# Fitting a nanobody to a bacterial DUF6957 protein

How can one binder satisfy both greasy side chains and exposed backbone? This site, on a bacterial DUF6957 family protein, posed that problem: its leucines, valines and aromatic rings offered nonpolar surface, while its loops offered peptide groups that need well-aligned hydrogen-bond partners.

The target sequence: MSTPTEALNGLDLCVQEAADLVEREYGPGQRWCLVKHWTMLTVAGVGQPLLYAETVIHDSAGRFAQGEWVRTSPAVEPPANGLFRTRNTLYILNGPGAAASTTPQVVLSLH

The starting nanobody: QVQLQESGGGLVQAGGSLRVSCAASGRISRSDTMAWFRQAPGKEREFLAAMFHDGFILYGDSVRGRFTISRDYAKNSVDLQLDGLRPEDTAVYYCAAYGGRSGYSRSPPPVYWGQGTQVTVSS

Backbone model:
């Protein structure tokens, strides 16, 4: 990736703290995924970024195993406060991360 | 293995419309993202549109407002409606399927390309 990168910081939650946060703020049925080593990727002409995370810590619905990378669809609302919401999932962004600009072809090819 | 076949290209006058379709053999999984690209003679392949597994749609800036992507799960196809066509839209139109949205491997996820369908826009 050849575009400038901005360093960011997320939350610092263990799995139980993340689960408690989600239940309190969104209710017990909200699907969520705690991730680390994440990058928010802005693509020209898209109003909201996509998320790439190198490591899933925990996925509430069991869709992703611990240790898997994940690439999401774009956020459905501006990300804020260490949270990144897609149509299907609330991603909780732990530890250091980044923001960068990229192209659609690059973001679709990420692993 | 997914195999992709484009159709619906042809010759059209400027201002006109075409619908190109991408039929997939095999099931498009919930994890797959489907995309359309084009390539004009002497130019690099250009991103046009993508539809993510959850239905989110991403358009390239050059075609926003003129092209519309849609998916037909019953036909296992992804279509691109091309409106307001201009001579500079003349190109071979390709569809692609981007497999997977998670995993352990650092290798790129598989990408499947179709053979392309020619769209020619006359002045």
């Amino acid at each position: 990736m050849s575009t400038p990168t901005e360093a960011l910081n997320g939350l610092d939650l263990c799995v139980q703290e993340a689960a408690d946060l989600v239940e309190r703020e969104y209710g017990p049925g909200q699907r969520w995924c705690l991730v680390k080593h994440w990058t928010m990727l802005t693509v020209a002409g898209v109003g909201q970024p996509l998320l790439y995370a190198e490591t899933v810590i925990h996925d509430s619905a069991g869709r992703f195993a611990q240790g898997e990378w994940v690439r999401t669809s774009p956020a459905v609302e501006p990300p804020a406060n260490g949270l990144f919401r897609t149509r299907n999932t609330l991603y909780i962004l732990n530890g250091p991360g980044a923001a960068a600009s990229t192209t659609p072809q690059v973001v679709l090819s990420l692993h | 293995q997914v195999q992709l076949q484009e159709s619906g290209g042809g010759l059209v006058q400027a201002g006109g419309s075409l619908r190109v379709s991408c039929a997939a053999s095999g099931r498009i999984s919930r994890s797959d993202t489907m995309a359309w690209f084009r390539q004009a003679p002497g130019k690099e392949r250009e991103f046009l549109a993508a539809m993510f597994h959850d239905g989110f749609i991403l358009y390239g800036d050059s075609v926003r407002g003129r092209f519309t992507i849609s998916r037909d799960y019953a036909k296992n196809s992804v279509d691109l409606q091309l409106d307001g066509l201009r001579p500079e839209d003349t190109a071979v139109y390709y569809c692609a399927a981007y497999g997977g949205r998670s995993g352990y491997s650092r290798s790129p996820p598989p990408v499947y390309w179709g053979q392309g369908t020619q769209v020619t826009v006359s002045s």

All structures and outcomes here came from computation, with nothing measured in the laboratory. Numbering runs sequentially along each chain, without an antibody scheme. Every change was made in the binder and compared with the working design, the best up to that point.

## Gly103 to Asn

We began in CDR3, where Gly103 hydrogen-bonded through its backbone to target Trp69. Asparagine was predicted to be damaging and was dropped. No reliable binding pose emerged, leaving the cause open.

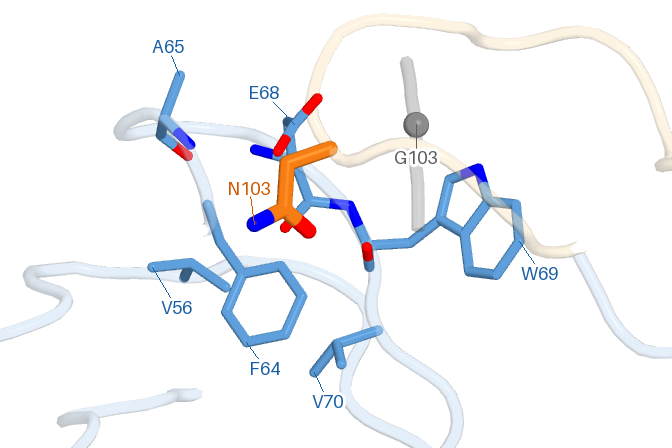
Gly103 to Asn overlaid on the earlier pose near target Phe64, Glu68 and Trp69, with the old side chain gray, the new orange and target residues blue. The close-ups each come from a single predicted structure, whose polar contacts are dashed; the text counts only contacts that most of the models share.

## Arg106 to Tyr

Arg106, also in CDR3, had no lasting contact with the target. Even so, tyrosine was predicted to be severely damaging. The discarded variant could not be placed with confidence, and the contacts offered no explanation.

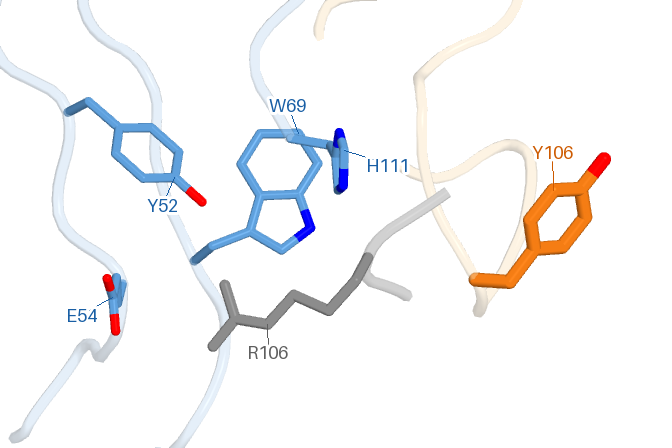
Arg106 to Tyr overlaid on the earlier pose near target Tyr52, Glu54 and Trp69.

## Gly100 to Arg

The backbone of Gly100 in CDR3 hydrogen-bonded to target Arg71. This change was predicted to be advantageous and entered the working design. The arginine itself found no steady partner, but the pose shifted: binder Asp54 formed a salt bridge with target Arg71, and binder Phe52 moved onto target Val107. The benefit was probably indirect, perhaps from restricting a flexible loop.

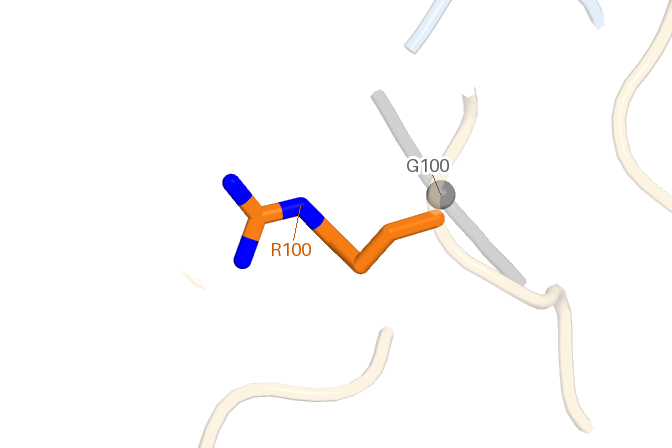
Gly100 to Arg, with the old binder overlaid on the new pose and no target residue near enough to draw.

## Gly103 to Asn, with Arg100 present

Gly103 still held target Trp69 through its backbone. The prediction for asparagine was again damaging, so glycine stayed. This time it kept those bonds, added another to the Trp69 backbone, and lay against target Phe64 and Glu68. The added contacts did not account for the setback.

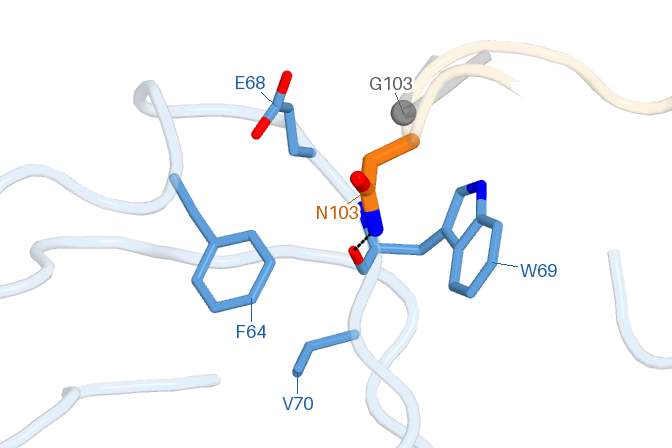
Gly103 to Asn beside target Phe64, Glu68 and Trp69.

## Thr33 to Leu

In CDR1, Thr33 rested against His111, the target's last residue. Leucine was predicted to be strongly damaging and was set aside. The model gave no trustworthy pose; the larger side chain may not have fitted the loops as they then stood.

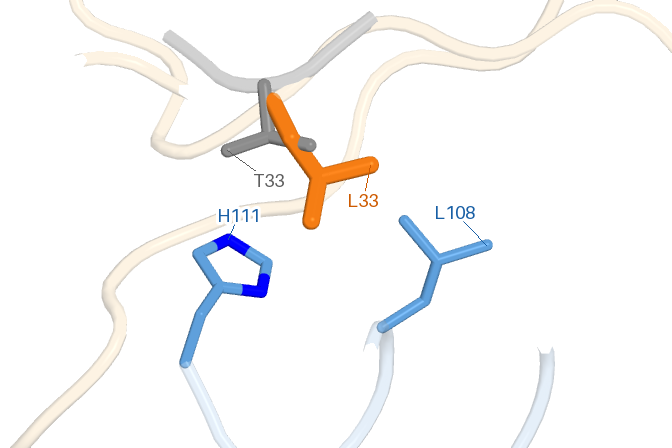
Thr33 to Leu overlaid on the earlier pose near target Leu108 and His111.

## Thr33 to Ile, Phe52 to Met, Phe56 to Leu, Tyr98 to Glu

Thr33 touched target His111, and Tyr98 in CDR3 touched target Leu108 and His111. In CDR2, Phe52 covered target Val107 and Leu108, while Phe56 met target Leu50 and Pro74. The set was predicted to be severely damaging, and none was kept. No dependable pose remained. Removing three rings and putting a charge beside a leucine plausibly spoiled the nonpolar fit.

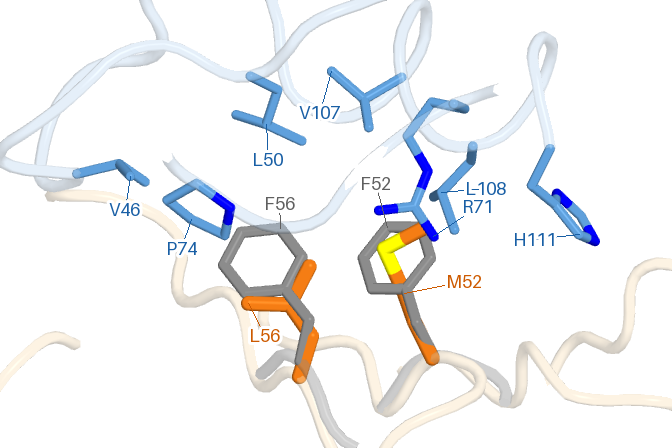
Phe56 to Leu and Phe52 to Met overlaid on the earlier pose near target Leu50, Pro74, Val107 and Leu108.

## Thr33 to Gln, Phe56 to Tyr, Ser102 to Val, Tyr104 to Lys

Thr33 and Phe56 had those same partners. In CDR3, Ser102 bonded to target Trp69, and Tyr104 lay along target Gly67 and Glu68, bonding to the Gln66 backbone. Predicted to be damaging, this combination was also left behind. In a shifted pose, Gln33 bonded to target Arg71 and Tyr56 traded target Leu50 for Ser73. Val102 and Lys104 lost steady contact, and Gly103 lost its backbone pairing with target Trp69, so a loosened CDR3 was a likely cause.

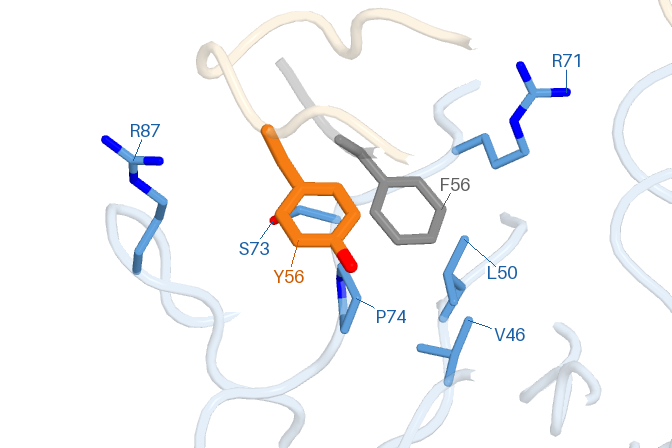
Phe56 to Tyr among target Leu50, Ser73 and Pro74.

## Thr33 to Leu, Gly99 to Leu, Gly103 to Asn, Ser105 to Asp

Thr33 contacted target His111, which Gly99 only grazed; Gly103 bonded to target Trp69, which Ser105 only grazed. Together the changes were predicted to be advantageous, and all four were adopted.

Leu33 packed against target Leu108 and His111, Asn103 repeated its earlier contacts, and the Asp105 backbone bonded to target Trp69. Leu99 remained peripheral. Binder Ser31, Arg100 and Arg101 gained contacts with target His111, although the Asp54 salt bridge disappeared. Leu33 and Asn103 had each been unfavorable alone, which suggested that their value depended on their neighbors. No single change could take the credit.

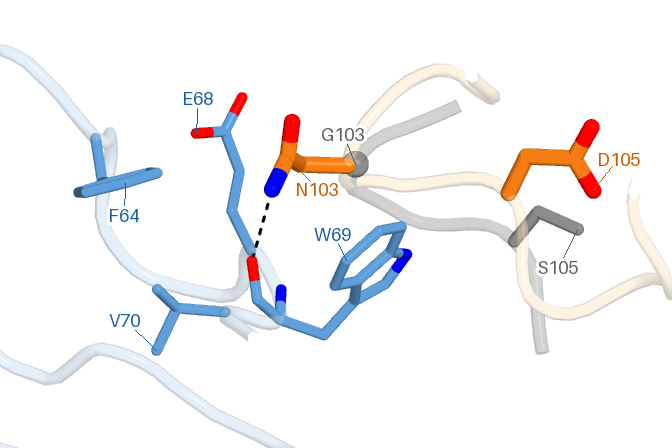
Gly103 to Asn and Ser105 to Asp near target Phe64, Glu68 and Trp69.

## Ala50 to Gly, Tyr98 to Phe, Ser102 to His, Asn103 to Asp

Ala50 in CDR2 and Tyr98 both touched target Leu108. Ser102 and Asn103 bonded to target Trp69, with Asn103 also against Glu68. The predicted effect was heavily damaging, and the working design stood. With no credible pose, one could only suspect aspartate, which lacks asparagine's side-chain hydrogen-bond donor and could repel target Glu68.

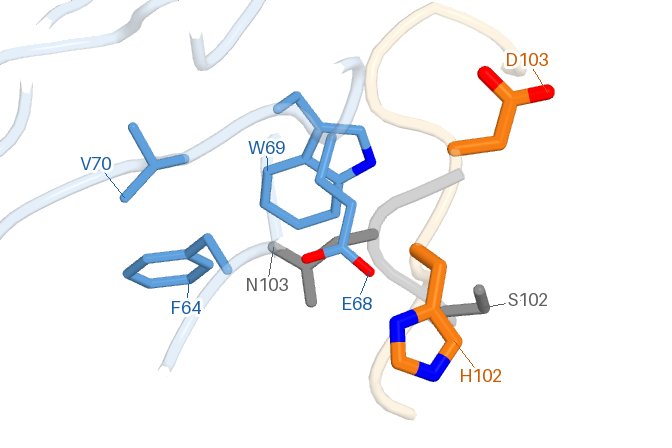
Asn103 to Asp and Ser102 to His overlaid on the earlier pose near target Glu68 and Trp69.

## Arg101 to Tyr

Arg101 in CDR3 lay against target Trp69 and hydrogen-bonded to the His111 backbone. Tyrosine was rejected, having been predicted to be severely damaging. The complex became too uncertain to interpret, but a rigid, neutral ring may have been unable to link both partners as arginine did.

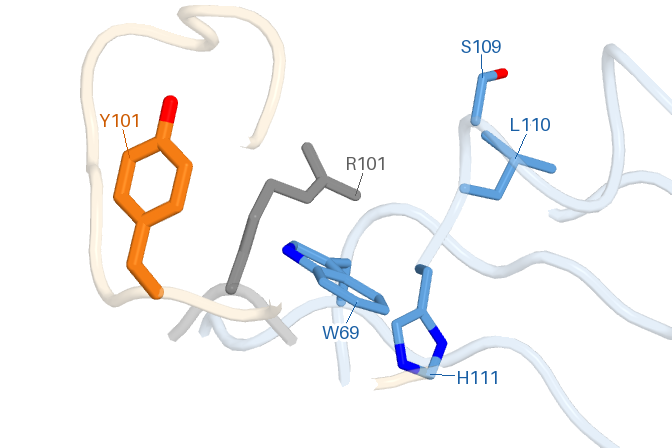
Arg101 to Tyr overlaid on the earlier pose near target Trp69 and His111.

## Tyr104 to Asn

Tyr104 contacted target Gly67 and Glu68 and bonded to the Gln66 backbone. Asparagine was predicted to be advantageous and was carried forward. It touched only target Glu68, and Leu33 lost a backbone bond to target His111. Contacts thus did not explain the gain; perhaps a compact residue suited this loop better.

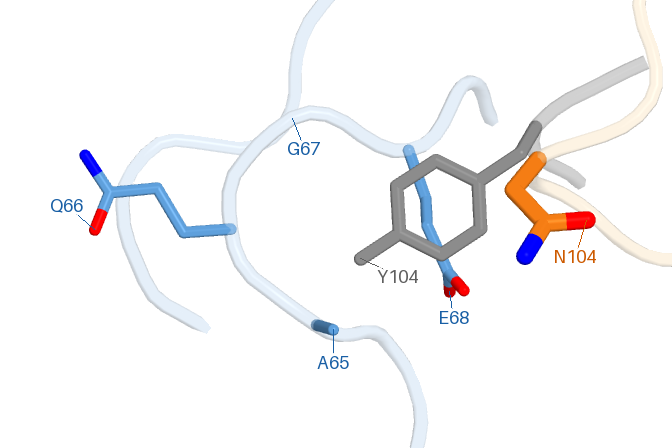
Tyr104 to Asn beside target Gln66, Gly67 and Glu68.

## Ala35 to Pro

Ala35 in CDR1 scarcely reached target Leu108. Proline, predicted to be advantageous, joined the working design. Its ring packed against that leucine, while binder Phe52 let go of it and binder Asp54 gained a bond to target Ser73. The extra nonpolar bulk probably filled space that alanine had left empty.

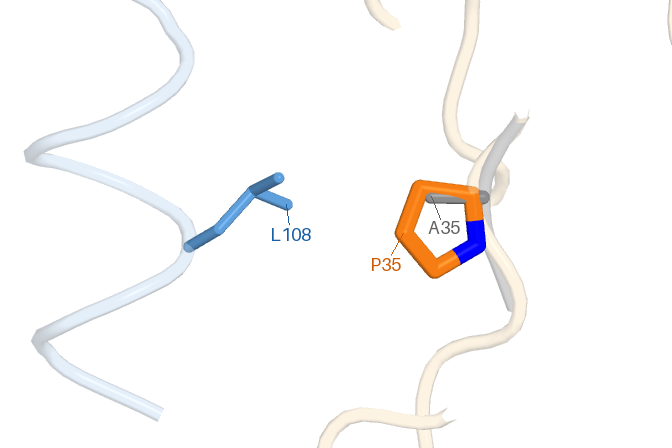
Ala35 to Pro beside target Leu108.

## Asp32 to Glu, Phe56 to Tyr, Asn103 to Gly, Arg106 to Leu

Asp32 in CDR1 brushed target His111, and Phe56 covered target Val46, Leu50 and Pro74. Asn103 bonded to target Trp69, while Arg106 by now touched that tryptophan and bonded to the backbones of target Glu54 and Gly67. The group was predicted to be strongly damaging and was not retained. Glu32 stayed marginal, Tyr56 left target Val46 and Leu50, Gly103 hardly made contact, and Leu106 merely rested on target Glu54. The lost CDR3 hydrogen bonds likely contributed.

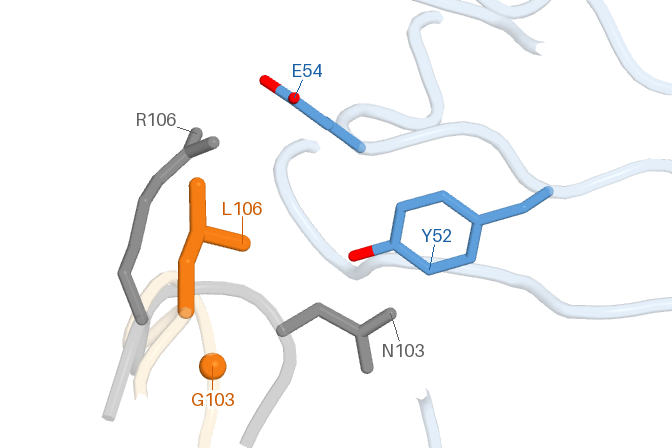
Asn103 to Gly and Arg106 to Leu near target Tyr52 and Glu54, with the old binder overlaid on the new pose.

## Pro35 to Ala, Phe56 to Leu, Arg100 to Leu, Asn103 to Gly

Pro35 met target Leu108, Phe56 its nonpolar patch, Arg100 target His111, and Asn103 target Phe64, Glu68 and Trp69. Here too the prediction was severely damaging, and the changes were discarded. The pose moved, with Ala35 and Leu100 barely in contact, Leu56 touching only target Ser73, and Gly103 disengaged. Several anchors seemed to have weakened at once.

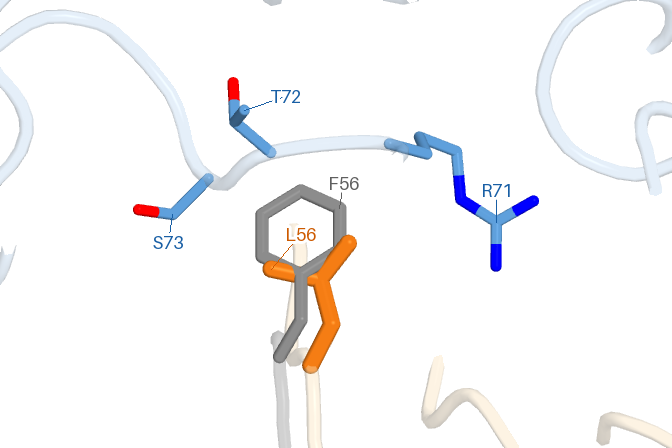
Phe56 to Leu near target Arg71, Thr72 and Ser73, with the old binder overlaid on the new pose.

## Asn104 to Tyr

Asn104 touched target Glu68. Restoring tyrosine was predicted to be damaging, so asparagine remained. The ring reached only that same glutamate, apparently adding bulk for no return, in agreement with the earlier swap.

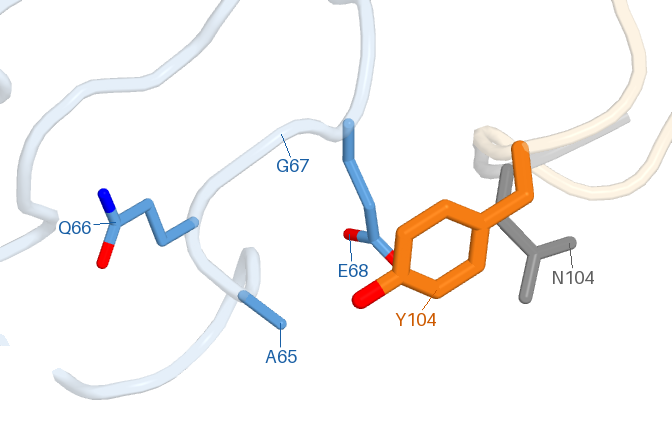
Asn104 to Tyr beside target Gly67 and Glu68.

## Asp105 to Thr

Asp105 bonded to target Trp69 through its backbone. Threonine was predicted to be tolerated, with essentially no difference, and aspartate was kept. The bond survived, presumably because it did not require a particular side chain.

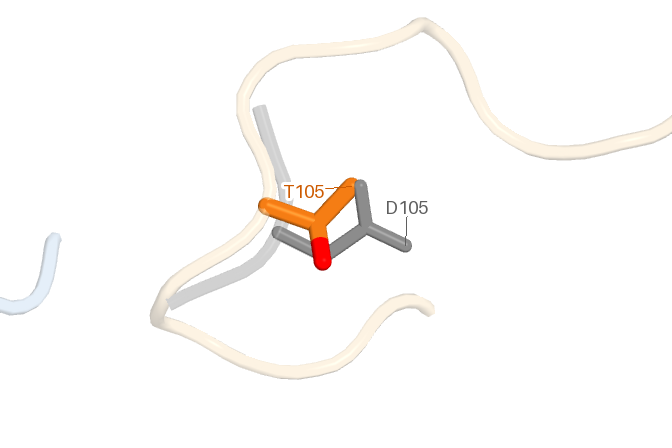
Asp105 to Thr, with no target residue near enough to draw.

## Arg101 to Gly

Arg101 still linked target Trp69 and His111. For glycine the prediction was damaging, and arginine stayed. Gly101 only skimmed target His111, and binder Arg106 lost hold of target Gly67 and Trp69. Together with the tyrosine result, this suggested that Arg101 both made contacts and organized its loop.

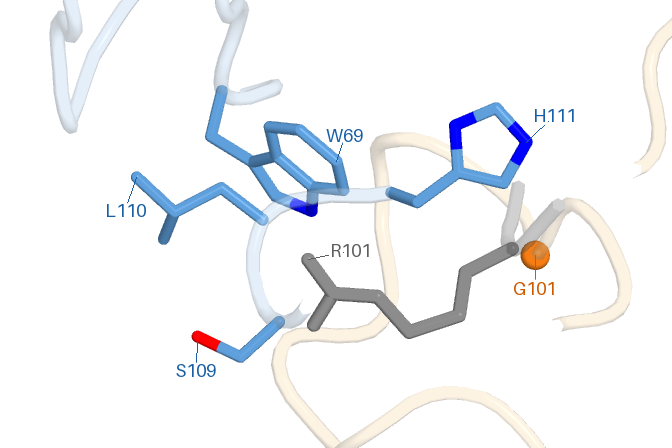
Arg101 to Gly near target Trp69 and His111.

## What this target wants from a binder

The best design overall emerged from the Ala35 to Pro step: QVQLQESGGGLVQAGGSLRVSCAASGRISRSDLMPWFRQAPGKEREFLAAMFHDGFILYGDSVRGRFTISRDYAKNSVDLQLDGLRPEDTAVYYCAAYLRRSNNDRSPPPVYWGQGTQVTVSS

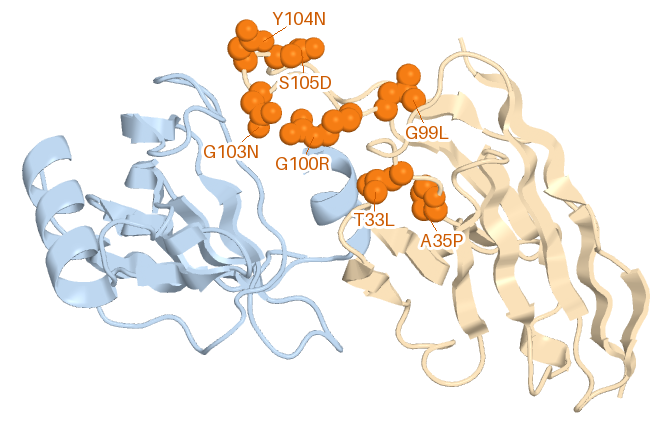
The final complex, with the target pale blue, the binder pale orange and side chains that differ from the start as orange spheres.

It carried Leu33, Pro35, Leu99, Arg100, Asn103, Asn104 and Asp105, and was predicted to be far better than the start, with a confidently modelled interface.

The predictions favored a nonpolar enclosure for target Leu108, built from binder Leu33, Pro35, Phe37, Phe47 and Tyr98. Binder Phe52 covered target Val107, and Phe56 covered target Val46, Leu50 and Pro74, though these two rings were only ever changed alongside other residues.

In CDR3, they favored polar residues able to hydrogen-bond to the target's backbone: Arg101 at target His111, Asn103 at Trp69, and Arg106 at Glu54 and Gly67. Arginine was preferred to glycine at binder position 100, and compact asparagine to tyrosine at 104, while 105 accepted aspartate or threonine.

They argued against tyrosine at binder positions 101 and 106, glycine at 101, and stripping several interface rings at once. They also cautioned against judging a residue in isolation, since Leu33 and Asn103 appeared in an improved design only when introduced together with Leu99 and Asp105.